Q: The target is PqqD, the pyrroloquinoline quinone biosynthesis peptide chaperone from Acidobacteriaceae: MIDTSNRVPQLARGCRVQSRNEDETVLLIPEGLLRLKGAAAEILAFVDGQRTVSQITDALQAQYPPEAHAQIAQEVDGFLRSLHQRSVLLFKEA

The starting binder is a nanobody: QVQLVESGGGLVQVGGSLRLSCVVSGSVRNVFRRGWYRQAPGKRREMVADIINDGRTYYAGSVKGRFTISRDNAKKTSYLQMNNVKPEDTGVYYCRLPTPRTYWGQGTQVTVSS

The two are predicted to dock like this:
């Protein structure tokens, strides 16, 4: 069991997602902005302070064919941890 | 306020080609993926193809190697190139934006004739 799977990701204070067009999403942070590409913006669309990491993974997997499911799980976990390492995302208890 | 409009459907001969287009109008937050689905009479709607903003594509086994999904983000358009069509490709084709809130187009009829 991954330690964060039952945790609830939430953007840190001063951070928010801004969609500028259908393909360009940025994460606004106190130091500036981060451009989000690929699945990162899709994952962040499910980060609502209520869903656990496991629930986010399940919701995304439901929209993709089975052959994508393992990669989705890996991408959700890796991306959210990378934001946590940058102090722009927190993991809370469920 | 968000509309998906399919075009390019119609009659095509077995073995022929057809290109479907889907234009998205309005502002849509967090669009990361576009898809095409189809529904034959009396059957469930099935996935045909998806394209991700990072370039990855996914295809149903029945169309892999024959259909190609692509996109033009500046025109807010996705395309489904249908080559070497077969009678079982007959159906209504829908474009889809599978974000947390899924949006569907109204559909365009494709009929494959011998």
């Amino acid at each position: 069991m991954i330690d964060t799977s039952n945790r609830v990701p939430q953007l840190a204070r001063g951070c928010r997602v801004q969609s500028r067009n259908e393909d360009e999403t940025v994460l606004l942070i106190p130091e500036g902005l981060l451009r989000l590409k690929g699945a990162a913006a899709e994952i962040l669309a499910f980060v609502d302070g209520q869903r656990t990491v496991s629930q986010i993974t399940d919701a995304l997997q439901a929209q993709y064919p089975p052959e994508a499911h393992a990669q989705i799980a890996q991408e959700v976990d890796g991306f959210l941890r990378s934001l946590h390492q940058r102090s722009v995302l927190l993991f809370k208890e469920a | 306020q968000v509309q998906l409009v399919e075009s390019g459907g119609g009659l095509v001969q077995v073995g022929g080609s057809l290109r479907l287009s889907c234009v998205v109008s309005g502002s849509v937050r967090n669009v990361f993926r576009r898809g095409w689905y189809r529904q034959a009479p009396g059957k469930r709607r099935e996935m045909v193809a998806d394209i991700i903003n990072d370039g990855r594509t996914y295809y149903a086994g029945s169309v892999k190697g024959r259909f190609t999904i692509s996109r033009d983000n500046a025109k807010k358009t996705s395309y489904l190139q249908m080559n070497n069509v077969k009678p079982e490709d007959t159906g209504v084709y829908y474009c889809r934006l599978p974000t947390p809130r899924t949006y569907w187009g109204q559909g365009t009829q494709v009929t494959v004739s011998s």

Where do they meet?

A: CDR1 faces target Ser19, the acidic Glu22 and Asp23, and a helical patch at Ala41, Glu42 and Ala45. CDR2 covers target Gly38, Tyr64, Pro65 and Ala68, reaching Gln71 and Glu75. Numbering is sequential along each chain, not an antibody scheme. All structures and binding effects here are computed rather than measured.

Q: What is your estimate: do R29I and N30D together strengthen, weaken or preserve binding?

A: They weaken it, by this estimate, so the start remains the working design. In CDR1, Arg29 rests against target Ser19 and Asn30 hydrogen-bonds to it. The variant cannot be placed reliably, and neither mutation can be blamed alone.

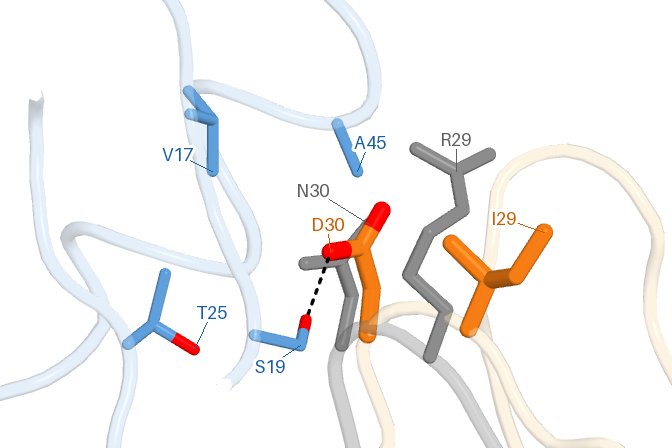
R29I and N30D near target Ser19 and Thr25, with old side chains gray, new ones orange and target residues blue. Only one of the repeated predictions is pictured each time, with dashes for its possible hydrogen bonds; the description keeps to bonds found in a majority of the models.

Q: Do I52R and Y58W damage the interface?

A: No, they are predicted to benefit binding, and both are kept. In CDR2, Ile52 lies against target Tyr64; Arg52 instead meets target Gly38 and Ala39 and takes over the salt bridge to Glu75 from binder Arg56. Trp58 covers target Tyr64, Pro65 and Ala68 as tyrosine does, perhaps more fully with its larger ring.

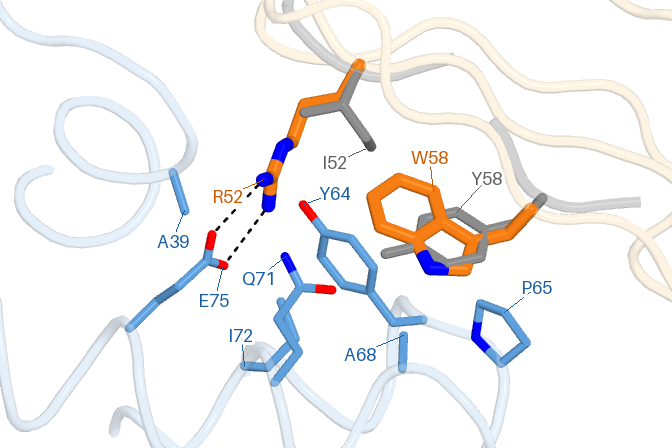
I52R and Y58W beside target Ala39, Tyr64, Pro65, Ala68 and Glu75.

Q: Is the variant with N30S and P100K worse than the working design?

A: No, it is predicted to be better, and both mutations carry forward. Binder residue 30 switches its hydrogen bond from target Ser19 to Thr25. In CDR3, Lys100 gives up proline's contact with target Ala45 and finds no stable partner, while binder Arg96 gains a hydrogen bond to target Gln63. Either mutation could be responsible.

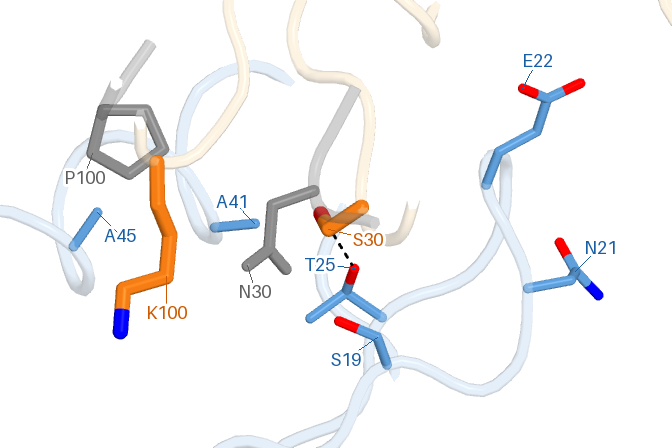
N30S and P100K with target Ser19, Thr25 and Ala45.

Q: Tell me whether R29S with Y59K gains or loses affinity.

A: It loses much of its predicted affinity. Beforehand, binder Arg29 leans on target Ser19, and Tyr59 in CDR2 only grazes target Glu67. No dependable binding arrangement emerges afterward, and those modest contacts do not explain so large a loss.

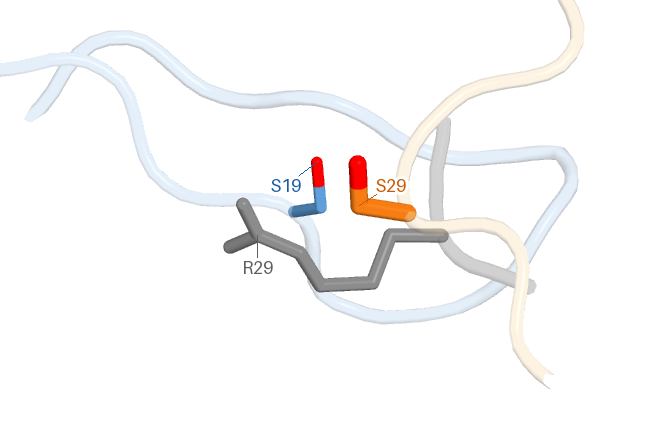
R29S beside target Ser19.

Q: Would you estimate that R29Y with R52L strengthens, weakens or preserves binding?

A: Weakens it greatly, by this estimate, leaving the binder's placement uncertain. Leucine cannot replace Arg52's salt bridge to target Glu75, a plausible cause, though the bulky tyrosine near target Ser19 may contribute.

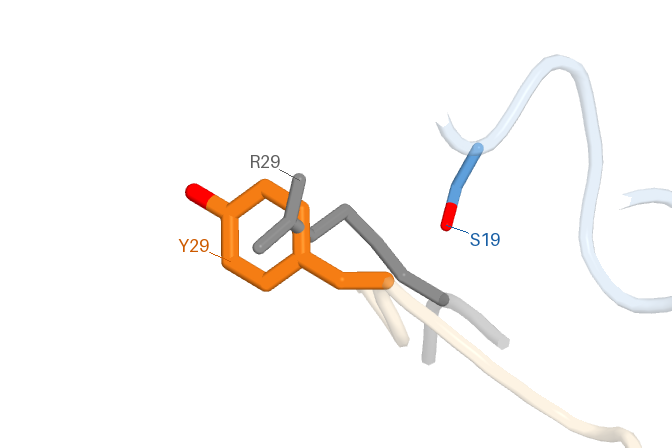
R29Y beside target Ser19.

Q: Does N53D damage the interface?

A: Yes, predicted binding suffers severely, with no trustworthy complex. Asn53 in CDR2 only brushes target Gly38. Aspartate is similar in size, but lacks the amide's hydrogen-bond donor and brings a negative charge, which nearby target Asp23 may repel.

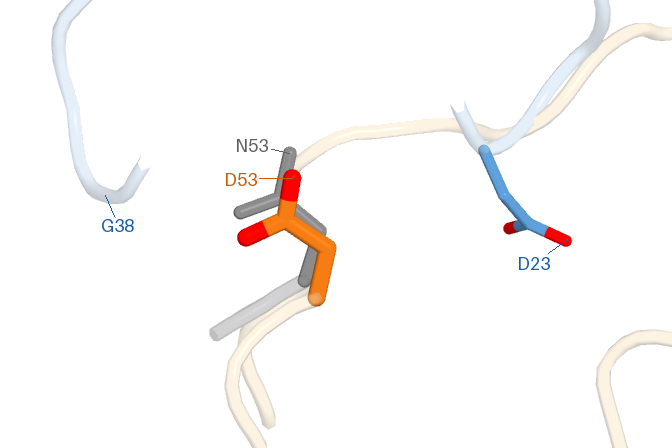
N53D overlaid on the earlier design's pose, near target Asp23 and Gly38.

Q: Is S30E worse at binding than the working design?

A: Yes, it is modelled as far worse, and cannot be positioned reliably. Binder Ser30 hydrogen-bonds to target Thr25. Glutamate may be too long for that space, and its charge probably clashes with target Glu22.

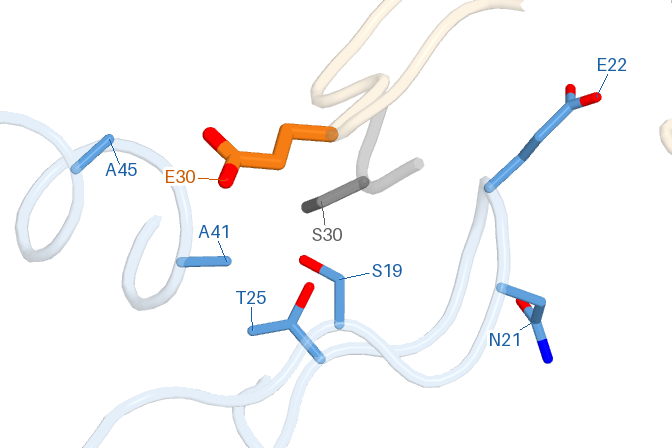
S30E among target Ser19, Glu22 and Thr25.

Q: Does S30T with N53K gain or lose affinity?

A: It loses heavily in the prediction, and its contacts are uncertain. Threonine keeps a hydroxyl but adds a methyl group near target Thr25, while lysine lengthens the side chain beside target Gly38. Either might crowd the interface.

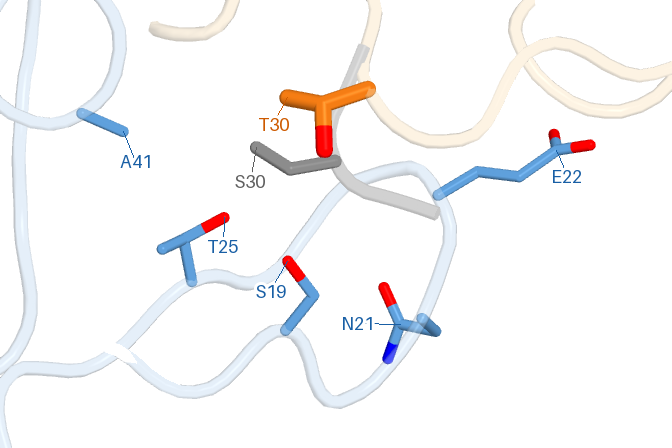
S30T among target Ser19, Glu22 and Thr25.

Q: What is your estimate for R33D with R96K?

A: Much weaker binding is expected, with no convincing placement. Arg33 in CDR1 forms a salt bridge with target Glu42, hydrogen-bonds to Tyr64 and the Gln63 backbone, and lies against Tyr64. A short, oppositely charged aspartate probably breaks that network. Binder Arg96's hydrogen bond to target Gln63 is also at stake, so the blame may be shared.

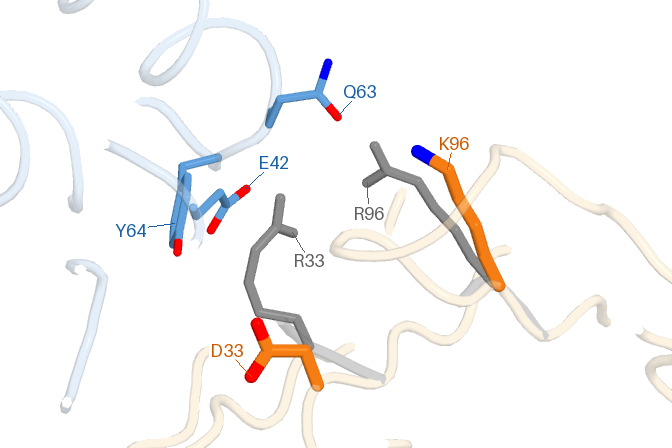
R33D and R96K overlaid on the earlier design's pose, with target Glu42, Gln63 and Tyr64.

Q: Can you tell me whether F32H harms the interface?

A: Yes, binding is predicted to suffer greatly. Phe32 in CDR1 covers target Ala41, Glu42 and Ala45, whereas histidine misses Ala45. Binder Val28 also loses contact with target Glu22, and binder Asn73 its hydrogen bond to target Asp23. The alanines' methyl groups probably suit the larger, less polar ring.

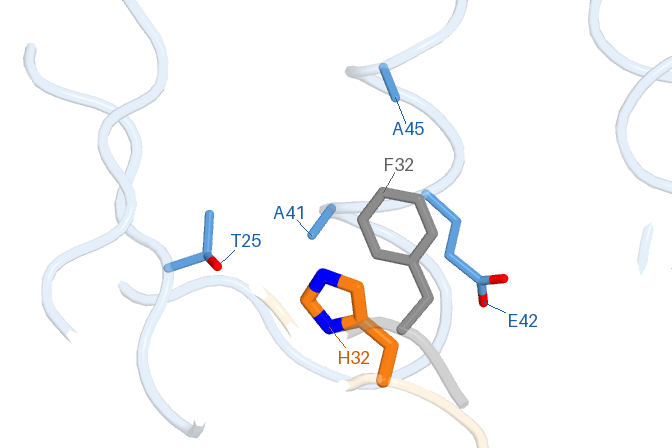
F32H against target Ala41, Glu42 and Ala45.

Q: Is R29G with R56Q worse than the working design?

A: No, it is computed to be better, and becomes the working design. Gly29 only skims target Ser19, Asn21 and Glu22, so arginine is not essential there. Gln56 in CDR2 keeps the hydrogen bond to target Gln71 without arginine's packing, and binder Asn73 loses its bond to target Asp23. These contacts do not explain the gain; glycine's flexibility might help CDR1 settle.

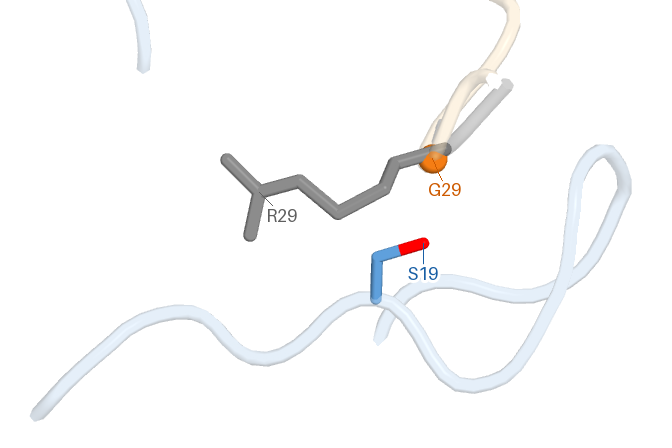
R29G beside target Ser19.

Q: Tell me whether F32W with R96T gains or loses affinity.

A: It loses predicted affinity. Trp32 has no lasting hold on the target's alanine patch, and Thr96 drops the hydrogen bond to target Gln63. Binder Thr99 picks up target Glu42, but CDR1 sheds contacts with target Ser19 and Glu22. Tryptophan may be too large here, though its effect is not isolated.

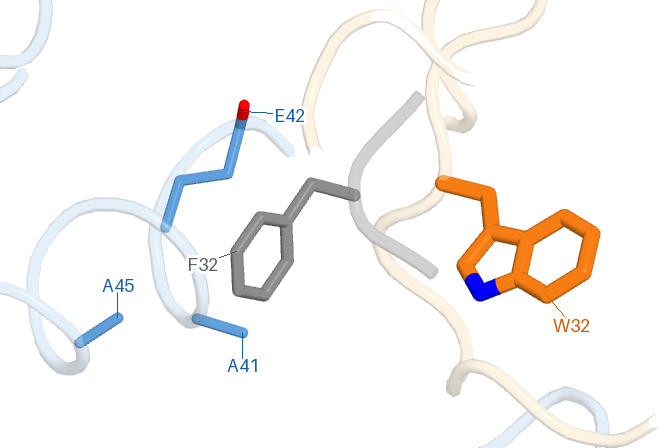
F32W with target Ala41, Glu42 and Ala45.

Q: Does P98S strengthen, weaken or preserve binding?

A: Strengthens it, by this estimate, and it is kept. Neither side chain at this CDR3 position engages the target consistently. Binder Asn73 regains its hydrogen bond to target Asp23, and binder Asp54 no longer sits close to the like-charged target Glu75. However, binder Arg33 loses its bond to target Gln63's backbone, and binder Arg34 its salt bridge to target Asp23. The benefit seems indirect, perhaps from a freer loop.

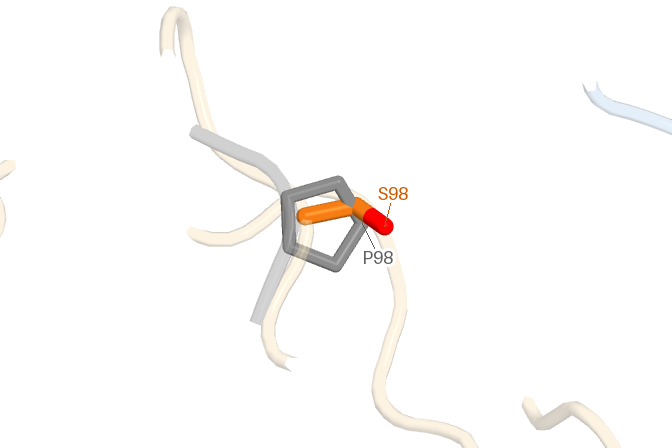
P98S, with no target residue close enough to draw.

Q: Do R52A and W58Y damage the interface?

A: Yes, modelled binding suffers badly, and no clear docking remains. Binder Arg52 contacts target Ala39 and Tyr64 and pairs with Glu75; alanine has neither its reach nor its charge. Tyrosine also offers less surface than tryptophan to target Tyr64, Pro65 and Ala68. Both changes may matter.

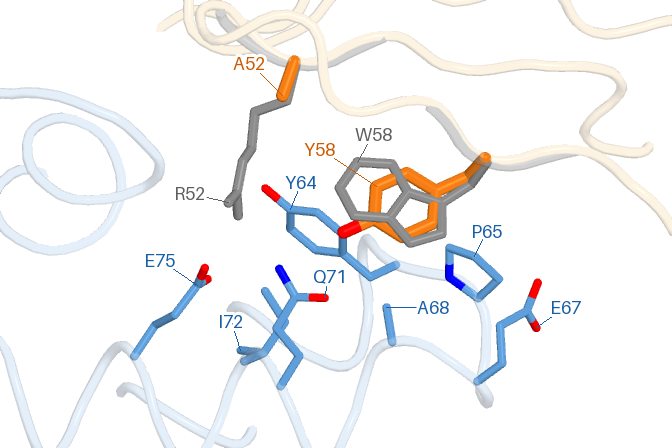
R52A and W58Y overlaid on the earlier design's pose, with target Tyr64, Pro65, Ala68 and Glu75.

Q: Is R52I with W58Y worse than the working design?

A: Yes, far worse in the prediction, with no reliable placement. These are the starting residues, but binder Arg56, the original partner of target Glu75, is now glutamine. Leaving that acid unpaired may compound the effect of the smaller ring.

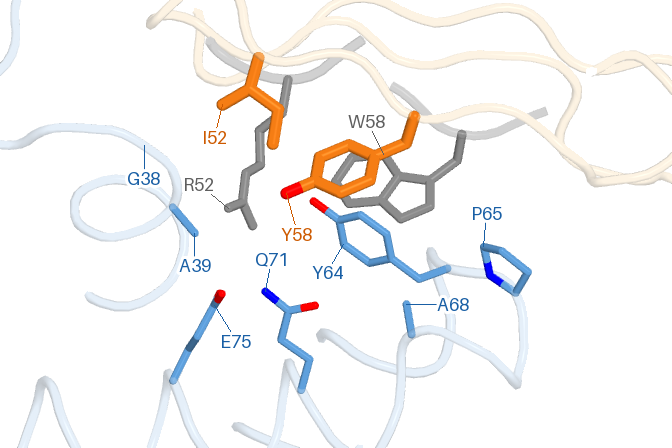
R52I and W58Y near target Ala39, Tyr64, Pro65 and Glu75.

Q: Does V28P with F32K gain or lose affinity?

A: It is predicted to lose a great deal. Pro28 in CDR1 scarcely reaches target Glu22, where valine sits snugly. Lys32 touches target Glu42 without a salt bridge and abandons both alanines, while binder Ser30 loses its hydrogen bonds to target Ser19 and Thr25. Positive charge seems a poor substitute for the ring, although proline may also distort the loop.

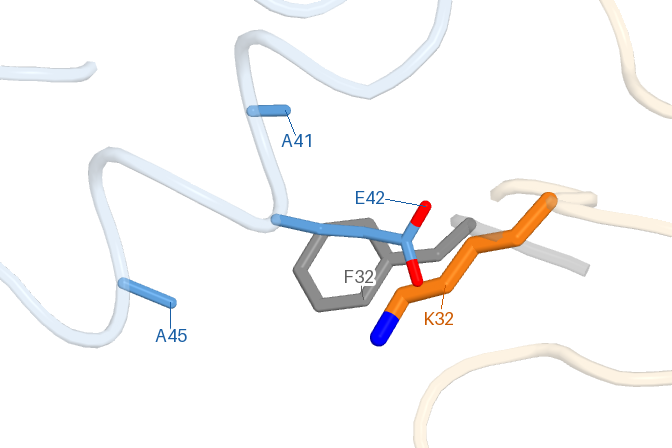
F32K with target Ala41, Glu42 and Ala45.

Q: Which design is best overall?

A: The one carrying R29G, N30S, I52R, R56Q, Y58W, P98S and P100K, confidently modelled and predicted to bind far better than the start: QVQLVESGGGLVQVGGSLRLSCVVSGSVGSVFRRGWYRQAPGKRREMVADIRNDGQTWYAGSVKGRFTISRDNAKKTSYLQMNNVKPEDTGVYYCRLSTKRTYWGQGTQVTVSS

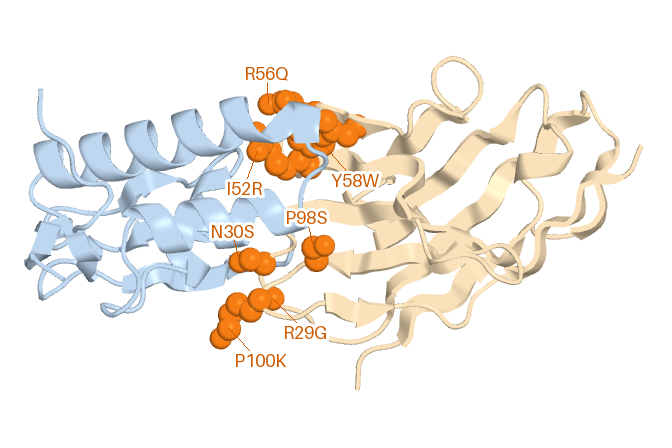
The final complex, with the target pale blue, the binder pale orange and side chains differing from the start as orange spheres.

Q: What does this target want from a binder?

A: The predictions favor aromatic rings on its nonpolar patches: binder Phe32 over target Ala41 and Ala45, and binder Trp58 over target Tyr64, Pro65 and Ala68. They favor positive partners for its acids: binder Arg33 for target Glu42, Arg34 and Lys76 for target Glu22, and Arg52 for target Glu75. Neutral polar residues supply hydrogen bonds: binder Ser30 to target Ser19 and Thr25, Asn53 to the target Gly38 backbone, and Gln56 to target Gln71. Away from the contact surface, serine is preferred to proline at binder position 98.

They disfavor acids at binder positions 30, 33 and 53, replacing Phe32, and removing Arg52. The clearest warnings are S30E, N53D and F32H, each an isolated mutation; the others rest on pairs.